Reading the interface between a nanobody and a DUF86 protein

The starting design was a 113-residue nanobody (VHH) that sat with all three CDR loops against a helical face of its target, a bacterial DUF86 domain-containing protein. Every structure and outcome described here was a computed prediction, and none was measured.

Target sequence: MKDLLCEYYKNLVQSIQWLEKSFQRCQGIAPDSEENIEKLETFAARFSRSVDILINKFLRSLDLAELESVERRLDSVIRAEKRGFVENYEELIELKNLRNELAHEYLEELFLQKIALVEEYSKKLFQIVQRIDWYMKNSNFCE

Starting binder: EVQLVESGGGVVQPGGSLRLSCVASRITYPLIMMAWYRQTPGNQRDWLATILSSGYPYYADSVKGRFTVSRDNAKNTVYLQMNSLRPEDTALYYCRDLANDYWGQGTLVTVSS

Residues are numbered sequentially along each chain, without an antibody numbering scheme. In the binder's CDR1, Y29 lay against target Q130 and R131, P30 against W134, I32 against Q130, and M33 against E20, F23 and F126. In CDR2, T50 hydrogen-bonded to target Q24 and S53 to target E20, while L52, Y56 and Y58 covered target E20, K21 and Q24 between them. In CDR3, A99 touched target F126, A99 and N100 hydrogen-bonded to target Q127, and D101 formed a salt bridge with target K123. Each design was made from, and compared with, the best one so far, called the template.

In the P30Q+S53Q design, predicted binding was far weaker than in the template. Binder P30 had rested on target W134, and S53 had hydrogen-bonded to target E20 through both backbone and side chain. The edited binder could not be placed reliably. Glutamine lacks proline's rigidity and is much longer than serine, so either edit could have disturbed the fit.

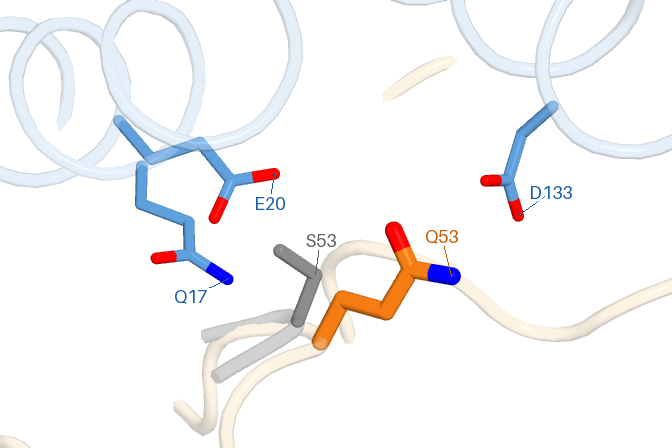
S53Q laid onto the earlier design's pose, with the old side chain gray, the new one orange, and target Q17, E20 and D133 blue. Only one of the repeated predictions is pictured each time, with dashes for its possible hydrogen bonds; some don't hold up in repeat predictions, and the text doesn't count them.

The binder with M33F was a far weaker predicted hit than the template. Its methionine had lain against target E20, F23 and F126, and with phenylalanine no dependable pose emerged. An aromatic neighborhood does not always have room for another ring, and a flexible chain probably fitted where a rigid one could not.

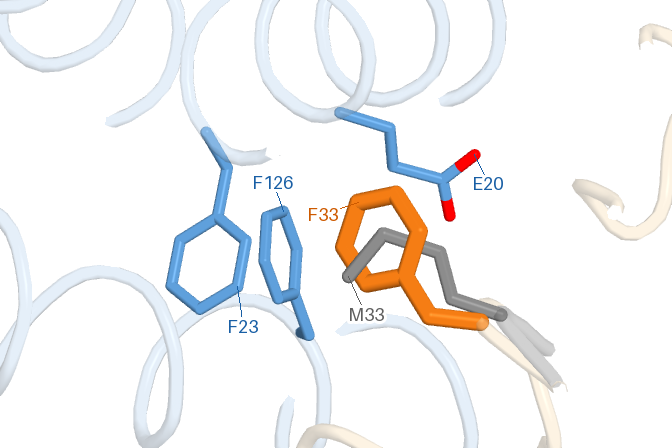
M33F laid onto the earlier pose, beside target E20, F23 and F126.

The model output for L52M+S53T was severely impaired binding. In CDR2, L52 had leaned on target E20 and K21, next to the bonds from S53 to E20. The new arrangement was uncertain. Both edits look conservative, but one removes a branch and the other adds a methyl beside the hydroxyl, suggesting that shape mattered in this loop.

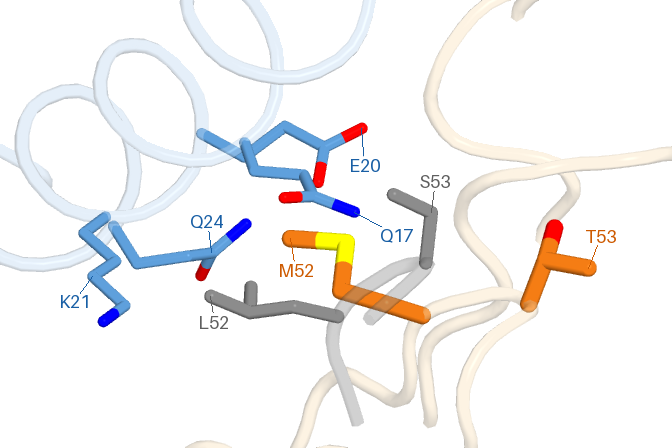
L52M+S53T with target Q17, E20, K21 and Q24.

T50F on the binder sent computed binding sharply down against the template. This CDR2 threonine had both touched target Q24 and hydrogen-bonded to it. Phenylalanine offers no hydroxyl and needs much more room, either of which might explain why the binder no longer had a well-defined position.

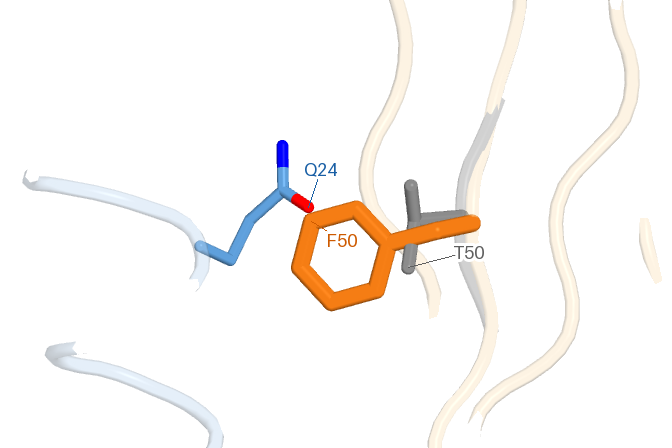
T50F laid onto the earlier pose, next to target Q24.

With I32F+L98F, predicted affinity was greatly lowered relative to the template. Binder I32 had packed against target Q130, while L98 in CDR3 had only grazed target Q24 and K123. No trustworthy complex was obtained. The added rings may have crowded the interface, though their effects could not be separated.

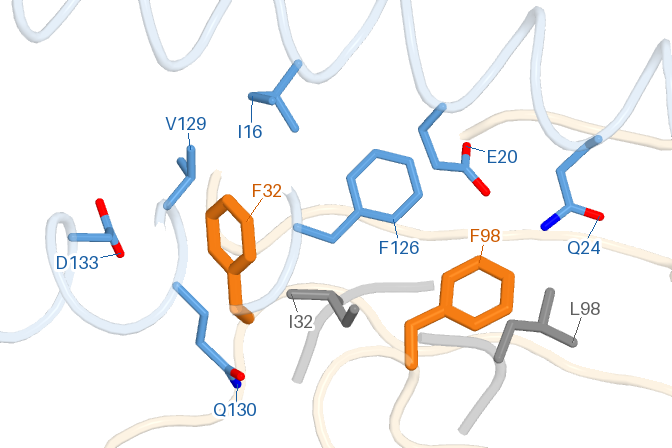
I32F+L98F among target residues including E20, Q24, F126 and Q130.

In the L52F+S54E design, the modelled association was much weaker than in the template. Binder L52 had covered target E20 and K21, and S54 had just brushed target Q17. With no reliable pose to inspect, the cause remained open: the ring may have been too bulky, or the glutamate poorly placed near target E20.

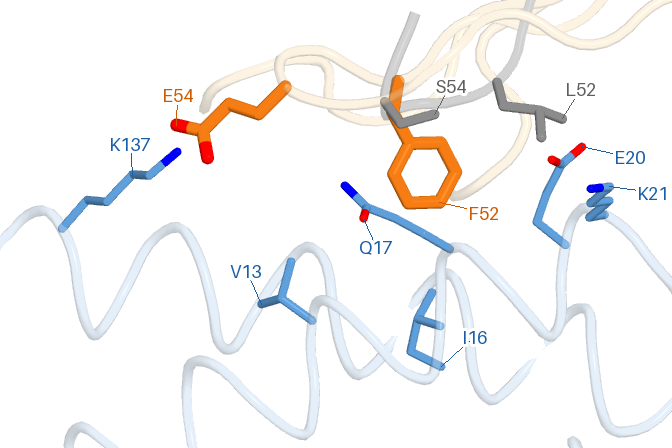
L52F+S54E with target residues including Q17, E20 and K21.

The binder carrying Y58F+L98I was predicted to be a much weaker hit than the template. Binder Y58 had lain on target Q24, and L98 had scarcely reached the target. Removing a hydroxyl and moving a branch were enough to leave the docking uncertain. The old contacts did not explain so large a loss.

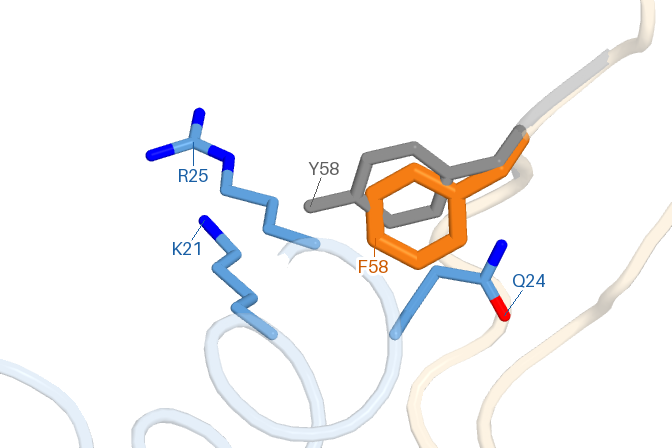
Y58F laid onto the earlier pose, near target K21, Q24 and R25.

For T28P+L98I, the model indicated improved binding. In CDR1, T28 had hardly met target W134, whereas P28 hydrogen-bonded to it through the backbone. In CDR3, I98 packed against target F23 in place of leucine's glancing contacts, and binder N100 gained a hydrogen bond to target Q130. Proline may have steadied its loop while isoleucine found a hydrophobic partner, but neither could be credited alone. Both edits entered the template.

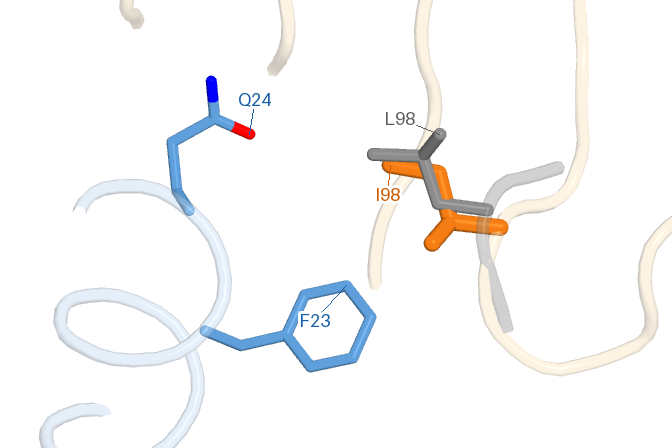
L98I with target F23 and Q24.

S54D on the binder moved predicted binding up from the template. Where serine had only skimmed target Q17, aspartate formed a salt bridge with target K21. A short acidic side chain apparently gave this little-used CDR2 position a way to engage the nearby lysine. The edit was carried forward with T28P and L98I.

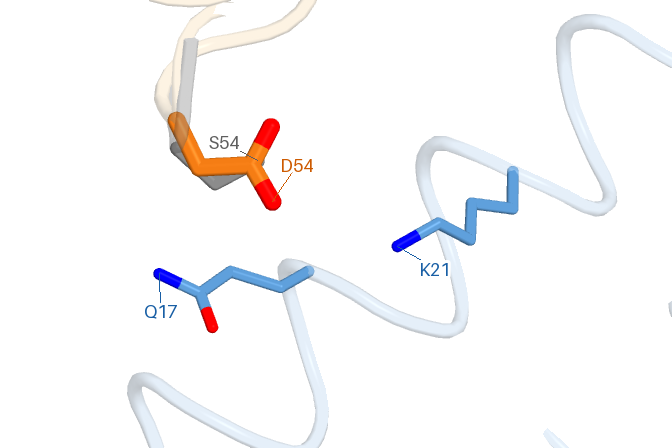
S54D with target Q17 and K21.

With I32V, computed affinity was neither clearly raised nor lowered. In the template, binder I32 now reached target E20, F126 and Q130, and the shorter valine kept only Q130. The extra reach seemed to contribute little, provided a branched hydrophobic residue remained. The template retained isoleucine.

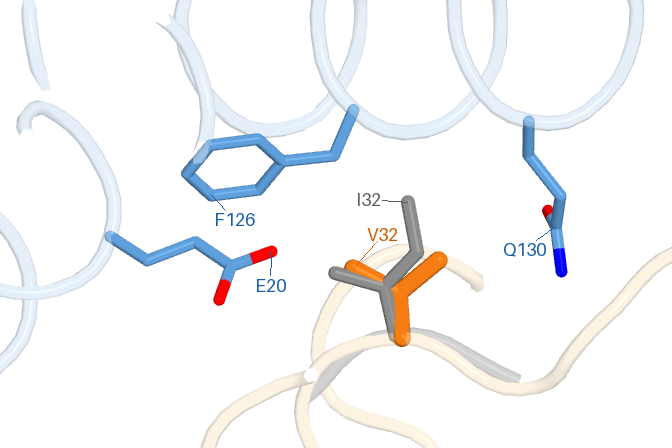
I32V with target E20, F126 and Q130.

In the L52R design, binding was predicted to be far weaker than in the template, and no credible pose replaced the leucine's packing against target E20 and K21. Arginine could in principle pair with the glutamate, but it would also bring bulk and positive charge toward the lysine. Leucine probably suited the nonpolar stems of these charged residues. The earlier losses with methionine and phenylalanine fitted a preference for its shape, although each had come with another edit.

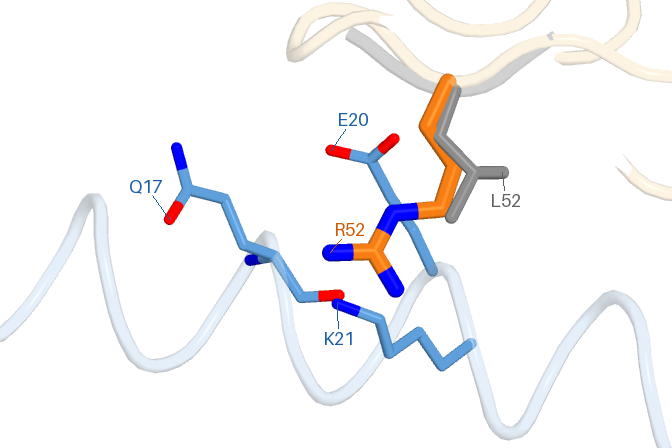
L52R laid onto the earlier pose, facing target Q17, E20 and K21.

The binder with P28I+D101E was a predicted hit comparable to the template. I28 kept the backbone hydrogen bond to target W134, so that bond did not require proline, and E101 kept the salt bridge to target K123. Elsewhere, binder N100 switched from target Q130 to Q127, I32 lost contact with target E20, and D54 lost its bridge to target K21. These shifts had little net effect, and neither edit was kept.

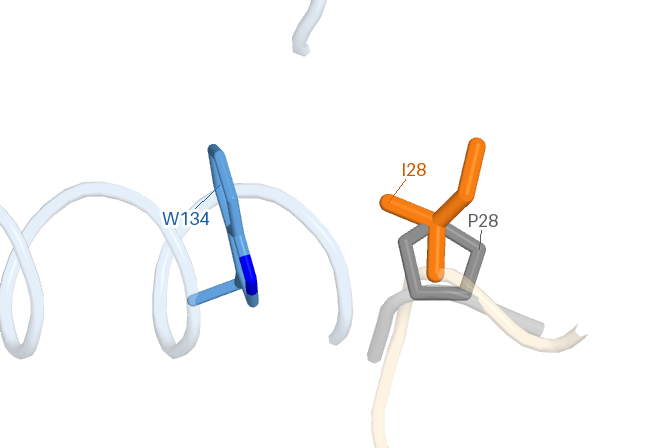
P28I beside target W134.

The model output for D101R was greatly impaired binding. The CDR3 aspartate had paired with target K123, whereas arginine made no lasting contact with the target. Reversing the charge removed an attraction and probably introduced repulsion. Together with the tolerated glutamate, this suggested that negative charge mattered more here than exact length.

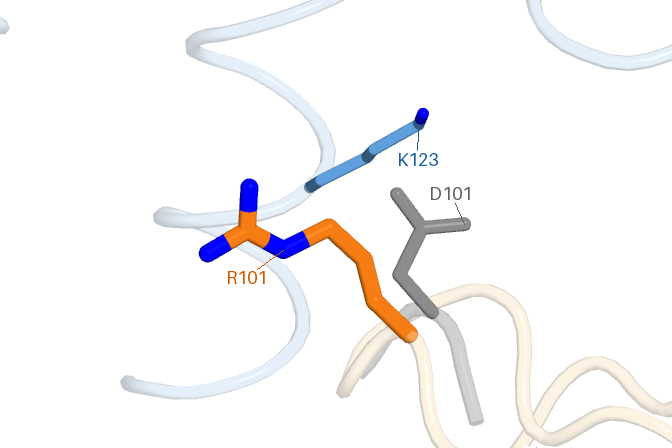
D101R beside target K123.

A99R on the binder brought expected binding far below the template's. Alanine had sat against target F126 while its backbone hydrogen-bonded to target Q127. With arginine, the binder's placement became unreliable. A backbone that approaches a helix so closely probably leaves little room for a long side chain.

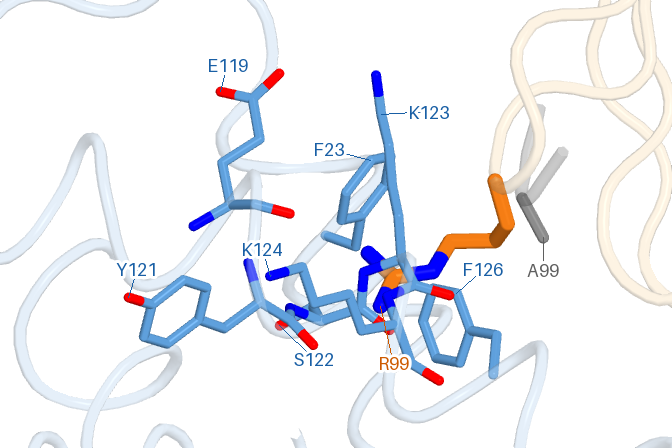
A99R laid onto the earlier pose, among target residues including F23, K123 and F126.

With S53V+A99M, modelled affinity was greatly lowered, and no convincing pose was found. Valine removed the hydroxyl that binder S53 had offered target E20, and methionine lengthened the side chain facing target F126. Either could have been responsible. The result agreed with a size limit at binder position 99 without separately demonstrating one.

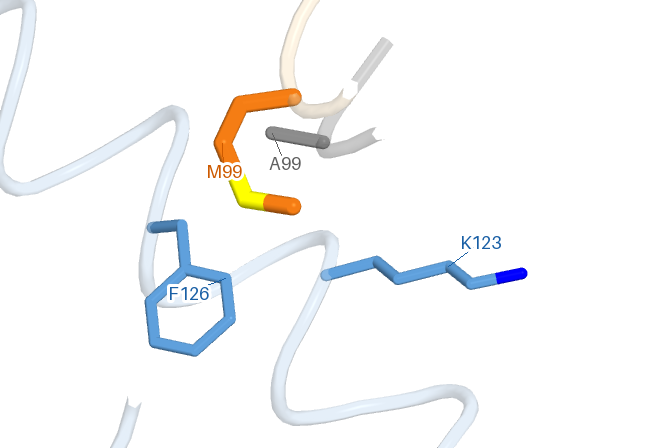
A99M with target K123 and F126.

In the P30S design, the predicted hold on the target was stronger than in the template. By then, binder P30 was making a backbone hydrogen bond to target Q130. Serine kept it, added a bond between the two residues' backbones, touched and hydrogen-bonded to target D133, and bonded to the backbone of target W134. Unlike proline, serine has a backbone NH and a hydroxyl to donate, which plausibly explained the gain. P30S joined the template.

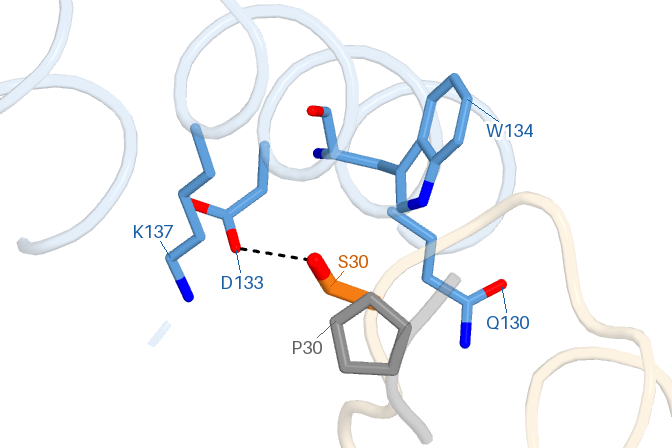
P30S with target Q130, D133, W134 and K137.

The binder with Y58F was modelled as a hit on a par with the template. Phenylalanine still lay on target Q24 and also reached R25. Binder P28 and Y29 gained packing against target W134, as did Y56 against target K21, but S30 lost its contacts with target D133 and its backbone-to-backbone bond with Q130. The edit was not kept. The tyrosine hydroxyl seemed dispensable here, and since L98I was already present, the earlier large loss with Y58F+L98I apparently depended on the surrounding sequence.

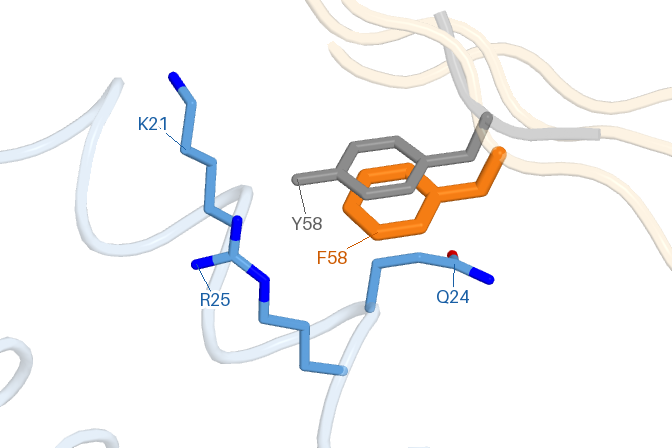
Y58F with target K21, Q24 and R25.

The best design overall carried T28P+P30S+S54D+L98I. It was predicted to bind far better than the starting design, and its interface was modelled with confidence.

Final binder: EVQLVESGGGVVQPGGSLRLSCVASRIPYSLIMMAWYRQTPGNQRDWLATILSDGYPYYADSVKGRFTVSRDNAKNTVYLQMNSLRPEDTALYYCRDIANDYWGQGTLVTVSS

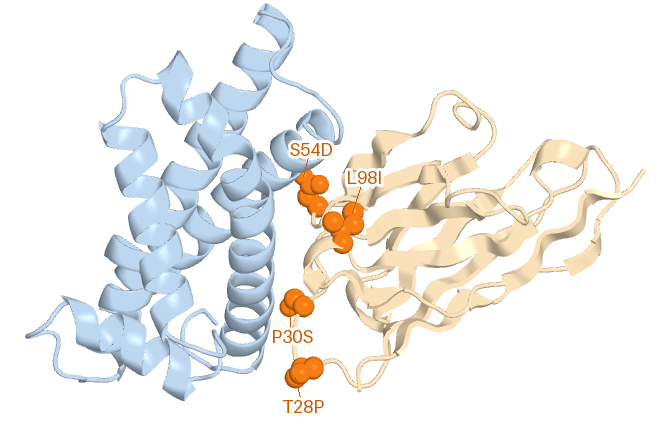
The whole final complex, with the target pale blue, the binder pale orange, and side chains that differ from the start as orange spheres.

On this target, the predictions favored compact or flexible hydrophobic side chains against F23 and F126, supplied by binder I32, M33, I98 and A99. Valine also served at position 32, but methionine was strongly preferred to phenylalanine at 33, and alanine to arginine at 99. Further packing came from binder L52 on target E20 and K21, Y29 on target Q130 and R131, and an aromatic ring at 58 on target Q24.

Around that patch, the predictions favored short hydrogen-bonding residues: binder S30 for target Q130, D133 and W134, T50 for Q24, S53 for E20, and N100 for Q130. Acidic residues were preferred at binder positions 54 and 101, near target K21 and K123. Neither salt bridge persisted in the final model, however, and binder R96 lay close to the like-charged K123, so the charge preference was better supported than any fixed pairing. What the predictions disfavored was positive charge at binder positions 52, 99 and 101, and added bulk where the fit already appeared close, most clearly at 33, 50, 52 and 99.